The target is the bacterial CRISPR-associated endoribonuclease Cas2.

Target sequence: MRIVLFFDLPVTTKVARRHYTRFHAFLLRDGYDMLQFSVYSRLCNGMDQSQKHLVRIEQNLPPEGSIRTLCLTDKQFGRMQHWIGAPTQHEKKVTSQQLILL

Starting nanobody, numbered sequentially along the chain: QVQLVESGGGSVQAGGSLRLSCAASGNISNIFAMGWFRQGPGKEREGVASIIIRDGSTYYTDSVKGRFTISQDNAKNTIYLQMNSLKPEDTAMYFCAGMAIPIDIVLDDDLYTYWGRGTQVTVSS

Predicted complex (target, then binder):
């Protein structure tokens, strides 16, 4: 199971940029891999682990912006297509054999 | 995970030159900008120079303009800081840093996520 997180956070003020950086740092500490700017994924072992990570997101929300999450199966995540660019090391390690089949 | 490794620090007399290097490895495709920061004795850390990786745009703090030059070698995933006309005030621990936020405010250390361990630069009178 994977949590995929998307955000659109304001960057117009110094305070807003500090909130952005703190949220980014939190996601990395909580085991998320940055797929591309503002898009992250985390591998979770079952529903209980995914719920713990969702609770931690709620506890670390910045005061403004848009943050969305989607939970995917490993099969659904492995079907992600790469039209331009290269997969991250995390994607290569977990899904490299499946990329050929999608 | 991004690793940043600085090299090239040392001692030099005032008016001399040093060249710092910072090699980046790991998940570096998500780095928007890289920069050099410094912390002198009893001072807060300050931005020195930064470069936006995609387009090569460079930024400098006023106290180093005309003396320091930041550059990149993207084939080696390395940035450099050429420091000329060094002054005793330039004595500091110099840190390489990487920024994952795609905005062009690149001298604010609050916006940098990845940090090297630093390399000491000492400029004697």
């Amino acid at each position: 199971m994977r949590i995929v997180l998307f955000f659109d956070l304001p960057v117009t003020t110094k305070v807003a940029r500090r909130h952005y950086t703190r949220f980014h740092a939190f996601l990395l500490r909580d085991g998320y891999d940055m797929l591309q700017f503002s898009v992250y994924s985390r591998l979770c072992n079952g529903m209980d682990q995914s719920q713990k990570h969702l609770v931690r997101i709620e506890q670390n929300l910045p005061p403004e912006g848009s943050i969305r999450t989607l939970c995917l199966t490993d099969k659904q995540f492995g079907r992600m297509q790469h039209w331009i660019g290269a997969p991250t090391q995390h994607e290569k390690k977990v899904t490299s054999q499946q990329l050929i089949l999608l | 995970q991004v690793q940043l490794v600085e090299s090239g620090g040392g001692s030099v007399q005032a008016g001399g030159s040093l060249r710092l290097s910072c090699a980046a490895s790991g998940n570096i495709s998500n780095i928007f900008a890289m920069g050099w920061f410094r912390q002198g004795p009893g001072k807060e850390r300050e931005g020195v120079a930064s470069i936006i990786i995609r387009d090569g745009s460079t930024y400098y703090t006023d106290s180093v303009k005309g003396r320091f030059t930041i550059s990149q070698d993207n084939a080696k995933n390395t940035i450099y800081l050429q420091m000329n006309s060094l002054k005793p005030e330039d004595t500091a621990m110099y840190f390489c840093a990487g920024m994952a936020i795609p905005i062009d405010i690149v001298l604010d250390d609050d916006l940098y996520t990845y940090w090297g361990r630093g390399t000491q630069v000492t400029v004697s009178s």

All structures and binding changes described here are computed predictions, not measurements.

The predicted effect of I28A/I101A/I103T/I105L on binding, judged against the starting nanobody, is a reduction. The variant shrinks or reshapes four isoleucines, one in CDR1 and three in CDR3. Neither sequence docks convincingly, so contacts cannot explain the difference. The starting nanobody remains the parent, the design that receives the next substitutions.

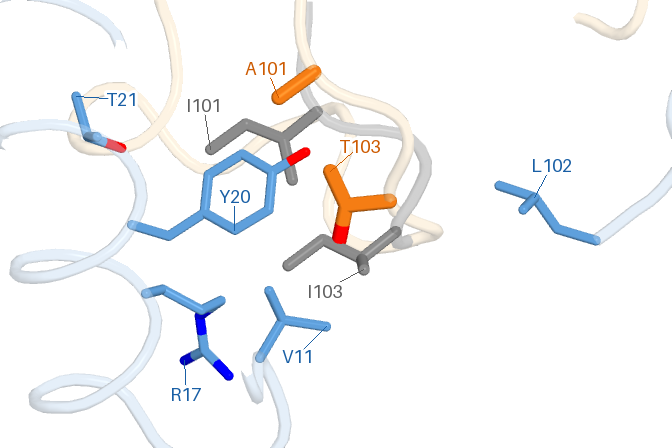
I101A and I103T near target Val11, Arg17 and Tyr20, with old side chains in gray, new ones in orange and target residues in blue. These views use one predicted model apiece and draw its polar contacts as dashes; only those that persist from model to model count as bonds in the text.

Predicted affinity for S29I/N30L/I105V/L111D is improved. A defined binding mode now appears. In CDR1, Leu30 packs against target Leu28 and Met34, while Ile29 grazes target Met34, Leu35, Phe37 and Thr88. In CDR3, Asp111 forms a salt bridge with target Arg17, and Val105 makes no lasting contact. Offering nonpolar side chains to a nonpolar patch and an acid to an arginine plausibly helps, though no one substitution can be credited. This variant becomes the parent.

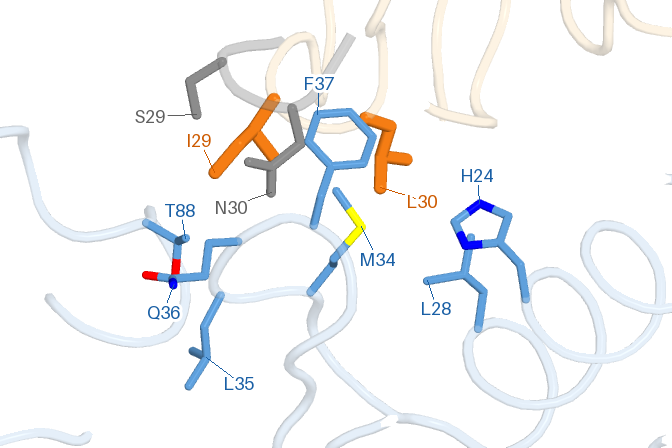
S29I and N30L near target Leu28, Met34, Leu35, Phe37 and Thr88.

By the model's reckoning, the D109P variant is about as good a binder as the parent. Neither aspartate nor proline at this CDR3 position stays in contact with the target, which may be why losing a charge and stiffening the backbone matter little. The parent keeps Asp109.

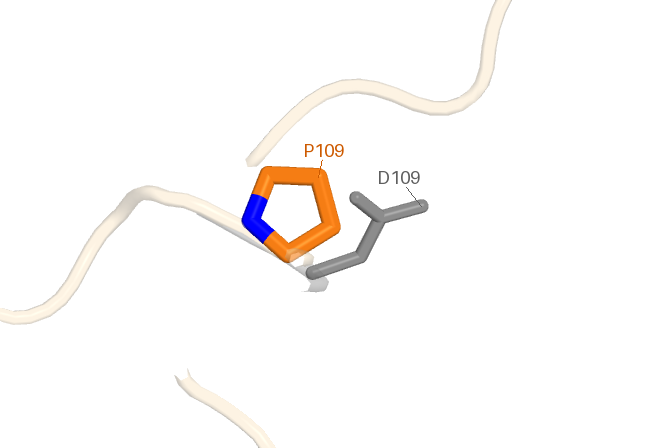
D109P, with no target residue close enough to draw.

Against the parent, F32N/P102A/D110F/Y114H likely loses on binding by a wide margin. The variant has no reliable placement on Cas2. In the parent, Phe32 and Pro102 both lie against target Phe37, and Pro102 also meets target Tyr20; Asp110 and Tyr114 only brush target Lys14 and His24, respectively. Stripping two rings from the target's aromatic surface is a plausible cause, but the four substitutions cannot be separated.

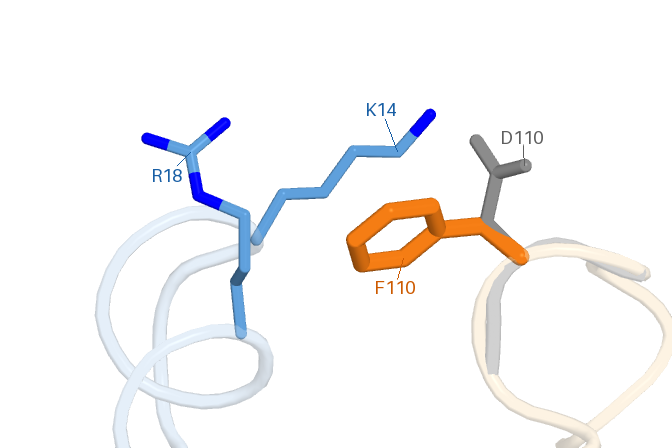
D110F near target Lys14 and Arg18, laid onto the parent's pose.

The modelled effect of I29L/P102H/D108Q/D111S on binding is a large reduction. The parent's Asp108 and Asp111 form salt bridges with target Lys14 and Arg17, respectively, which neutral glutamine and serine cannot reproduce. Histidine also displaces the compact proline beside target Tyr20 and Phe37, and leucine alters a light CDR1 contact. Any of these could contribute to the loss of a defined pose.

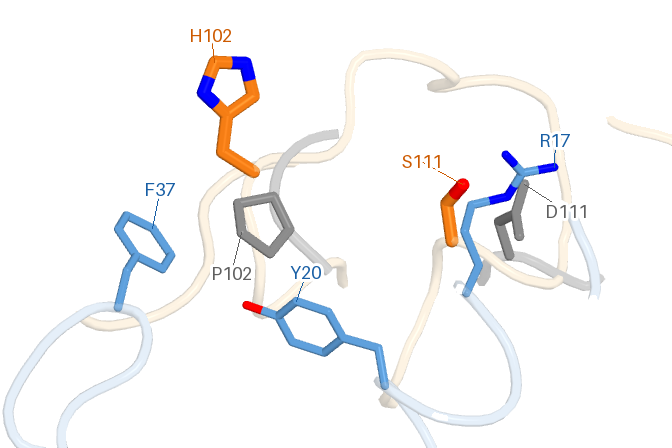
P102H and D111S near target Arg17, Tyr20 and Phe37.

Predicted affinity for I101A is severely compromised. In the parent's CDR3, Ile101 nestles against target Val11, Arg17 and Tyr20. Alanine leaves only a methyl group to cover that surface, and the complex is no longer predicted with confidence. As the sole substitution, it points to the nonpolar bulk of Ile101 as an anchor.

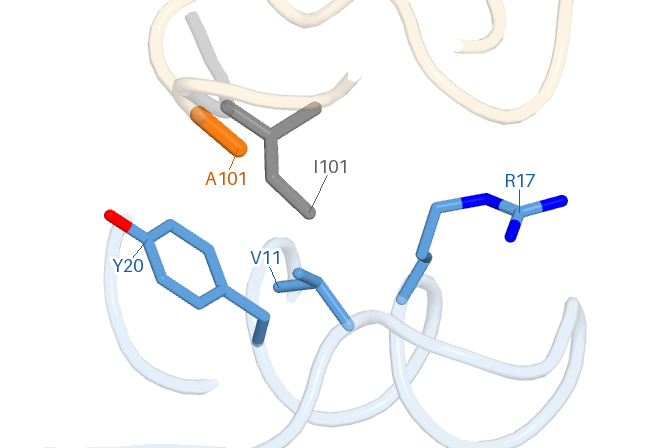
I101A near target Val11, Arg17 and Tyr20.

By the model's reckoning, the I29Y/A100Q/I101M/P102S variant is a much weaker binder than the parent. No dependable pose remains. Flexible methionine replaces the branched Ile101, and serine removes the proline ring that rests on target Tyr20 and Phe37. Larger side chains also replace Ile29 and Ala100, the latter lightly touching target Tyr20, His24 and Phe37 in the parent. Rewriting three consecutive CDR3 residues may spoil the loop's fit.

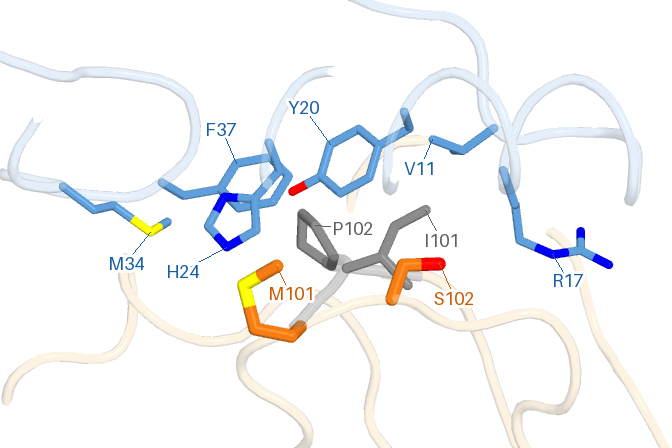
I101M and P102S near target Val11, Arg17, Tyr20 and Phe37.

Against the parent, L30A/F32V/P102Y/D111W is expected to lose heavily on binding. Its position on the target is uncertain. Alanine and valine offer less surface where Leu30 meets target Leu28 and Met34 and where Phe32 meets target Phe37. Tyrosine adds bulk at the Pro102 contact, and tryptophan removes the charge that pairs with target Arg17. With four contacts disturbed together, none can be singled out.

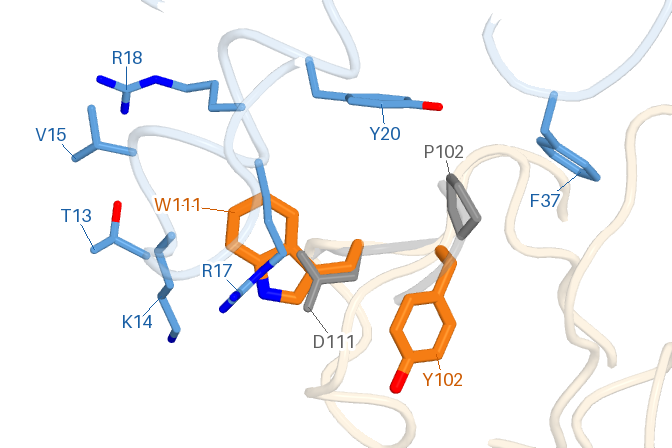
P102Y and D111W near target Arg17, Tyr20 and Phe37, laid onto the parent's pose.

The computed effect of L30W on binding, judged against the parent, is a large reduction. Leu30 sits against target Leu28 and Met34, but with tryptophan there the nanobody finds no settled orientation. Hydrophobicity alone is evidently not enough: the broad, rigid indole probably does not fit where leucine does.

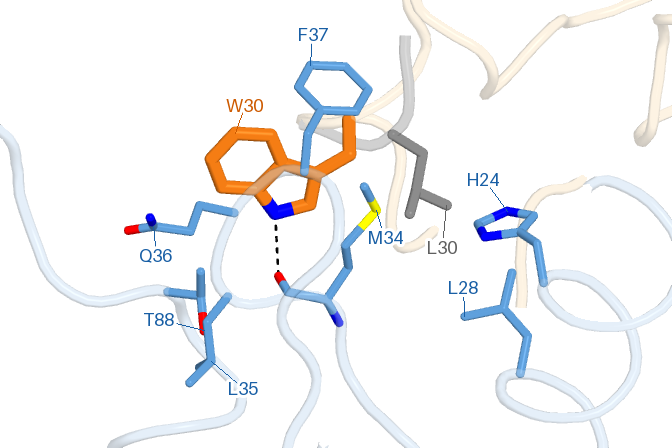
L30W near target His24, Leu28, Met34 and Phe37.

Predicted affinity for I29L/I31T/I101L/D111M is badly compromised. The model cannot place this variant with confidence. Methionine gives up the salt bridge to target Arg17, and leucine shifts the branch point of Ile101, which lies against that same arginine. The substitutions at Ile29 and Ile31 affect only glancing contacts, including those with target Phe37. The CDR3 pair seems the likelier cause, though it is not tested separately.

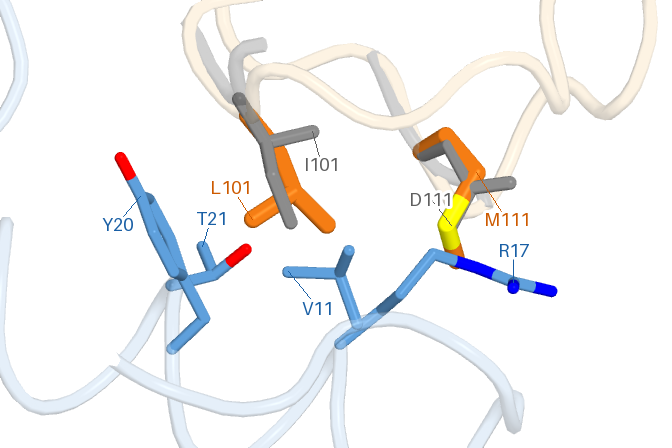
I101L and D111M near target Val11, Arg17 and Tyr20, laid onto the parent's pose.

By the model's reckoning, the I31F variant is a far weaker binder than the parent. Ile31 only skims target Phe37, yet phenylalanine leaves the complex without a trustworthy pose. So slight a contact does not explain the result; an effect on the shape of CDR1 is one possibility.

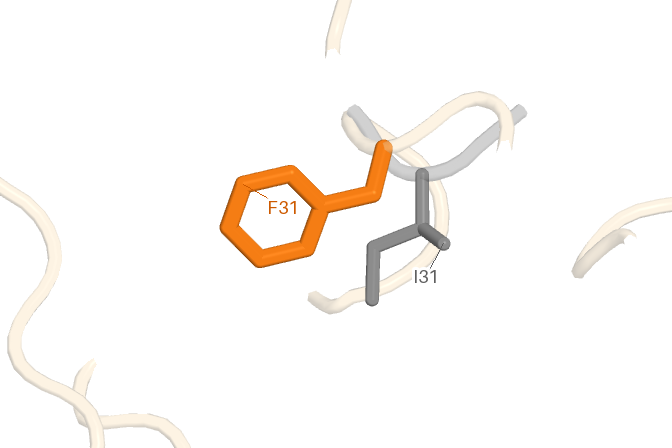
I31F, with no target residue close enough to draw.

Against the parent, I29R/A100V/P102L/D108E likely loses on binding, and by a lot. The binding mode is again unresolved. Arginine brings a charge to the mostly nonpolar patch that Ile29 grazes, valine enlarges Ala100, and leucine removes the backbone constraint of Pro102. Glutamate keeps the charge that pairs Asp108 with target Lys14 but extends its reach. The individual costs are unknown.

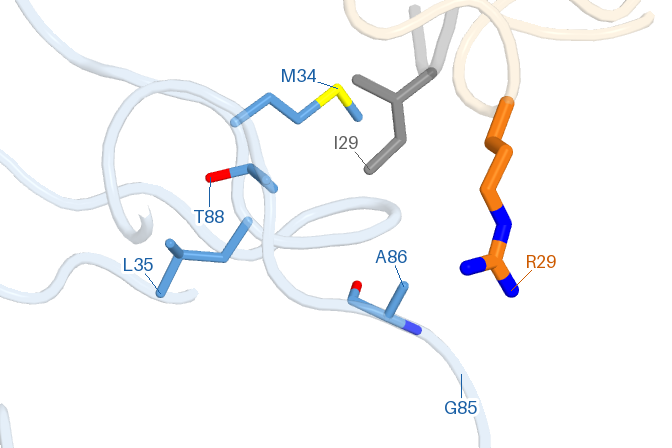
I29R near target Met34, Leu35 and Thr88.

The predicted effect of F32W/I103T on binding is a large improvement. Both positions keep their partners: Trp32 lies against target Phe37, and Thr103 against target Val11 and Arg17. Elsewhere in CDR3, Val105 now packs against target Arg17 and Asp110 against target Lys14. The larger ring may cover the phenylalanine better, and the smaller, more polar threonine may let the loop settle closer, but this variant cannot apportion the gain. It becomes the parent.

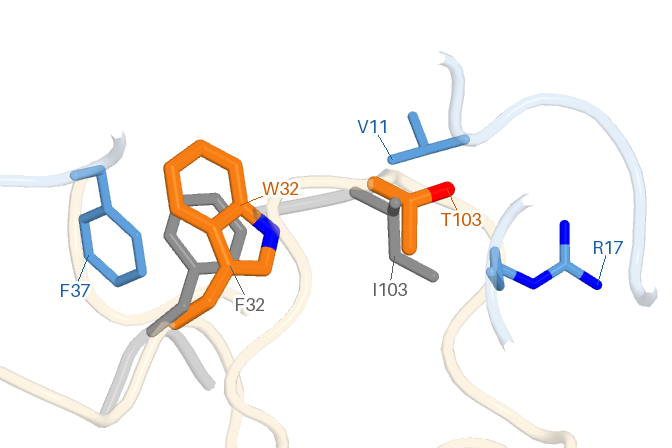
F32W and I103T near target Val11, Arg17 and Phe37.

Predicted affinity for I29S/L30V/A100L/D111E is sharply compromised. No credible pose survives. Serine and valine shrink the CDR1 side chains facing the patch around target Met34, while leucine may crowd the spot where Ala100 now rests on target His24. Asp111 both packs and pairs with target Arg17 in the parent, and the longer glutamate may not hold that geometry. Keeping the charge does not rescue this combination.

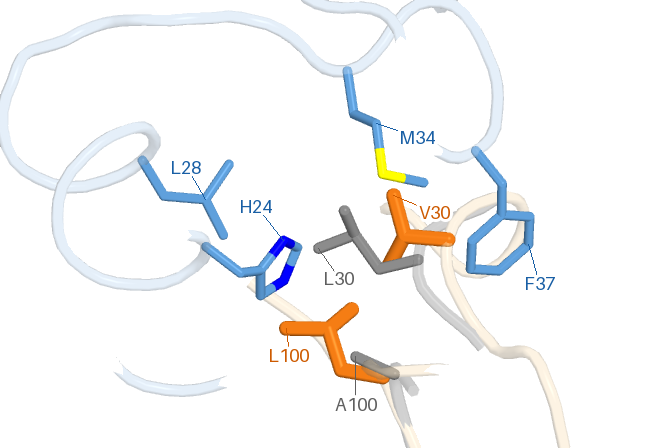
L30V and A100L near target His24, Leu28, Met34 and Phe37, laid onto the parent's pose.

By the model's reckoning, the T103V variant is a much weaker binder than the parent. Valine still meets target Val11 and Arg17, but the nanobody's Val105 loses its contact with that arginine. Valine and threonine are nearly the same shape, so the hydroxyl appears to matter more than size. It may suit the charged surroundings or support the loop's conformation, although no specific hydrogen bond to the target is identified.

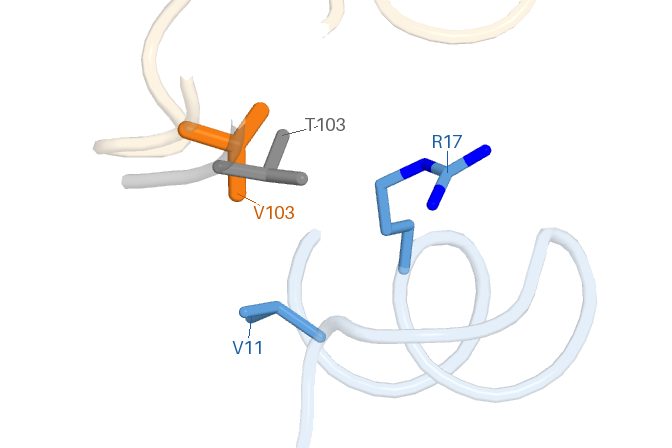
T103V near target Val11 and Arg17.

Against the parent, M99L likely wins on binding. Neither methionine nor leucine at this CDR3 position holds a contact with Cas2, so the interface offers no direct explanation. The less flexible leucine might steady the base of the loop. This variant becomes the parent.

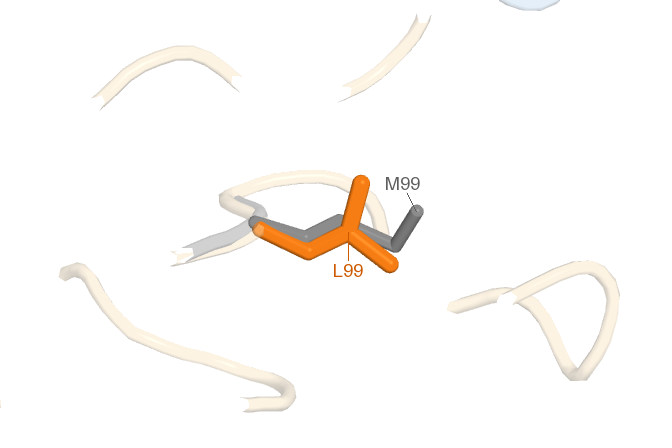
M99L, with no target residue close enough to draw.

The predicted effect of W32F/T103I on binding, judged against the parent, is a large reduction. The restored Phe32 still meets target Phe37, and Ile103 still meets target Val11 and Arg17, but the nanobody's Val105 again parts from that arginine. The same loss with T103V suggests that this contact depends on Thr103. The separate value of Trp32 remains unknown, and the parent is kept.

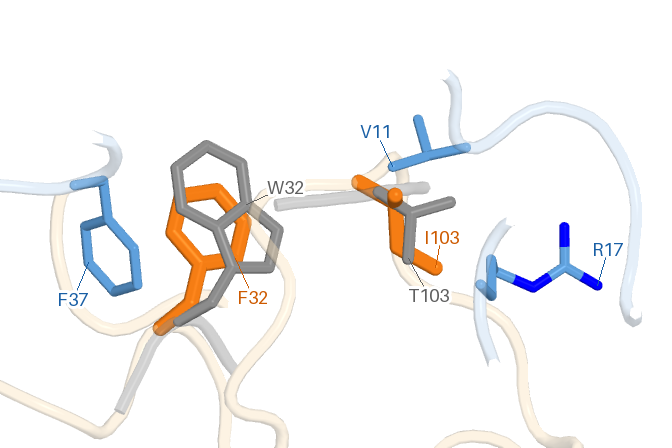
W32F and T103I near target Val11, Arg17 and Phe37.

The best design overall carries S29I/N30L/F32W/M99L/I103T/I105V/L111D. It has a confidently modelled interface and is predicted to bind far better than the starting nanobody.

Final sequence: QVQLVESGGGSVQAGGSLRLSCAASGNIILIWAMGWFRQGPGKEREGVASIIIRDGSTYYTDSVKGRFTISQDNAKNTIYLQMNSLKPEDTAMYFCAGLAIPTDVVLDDDDYTYWGRGTQVTVSS

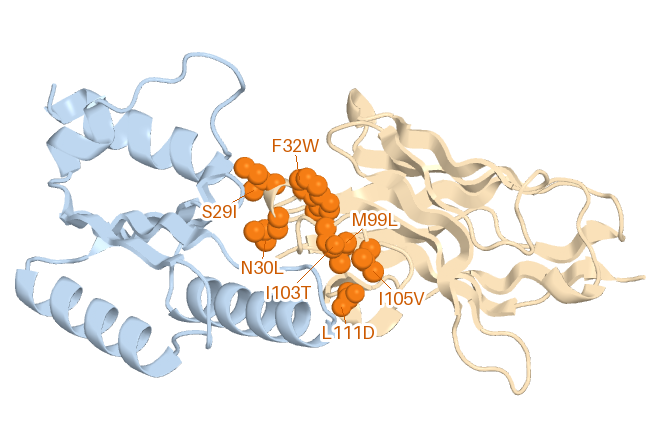
The whole final complex, with Cas2 in pale blue, the nanobody in pale orange and side chains that differ from the start as orange spheres.

On this face of Cas2, the predictions favor well-fitted nonpolar side chains alongside acidic ones. In CDR1, that means leucine at 30 against target Leu28 and Met34, an aromatic at 32 against target Phe37 (tryptophan in the best design), and isoleucine at 29 against target Thr88. In CDR3, Ile101 and Pro102 together cover target Val11, Arg17, Tyr20 and Phe37, while Thr103 and Val105 add packing around the arginine. Asp108 and Asp110 form salt bridges with target Lys14, and Asp111 forms one with target Arg17. Leucine is preferred to methionine at 99, despite making no steady contact.

The clearest things to avoid, each predicted to be costly on its own, are alanine at 101, tryptophan at 30, phenylalanine at 31 and valine in place of Thr103. Variants that replace Pro102, Asp108, Asp110 or Asp111, or enlarge Ala100, also fare poorly in the predictions, but always alongside other substitutions, so the case for keeping each is less certain.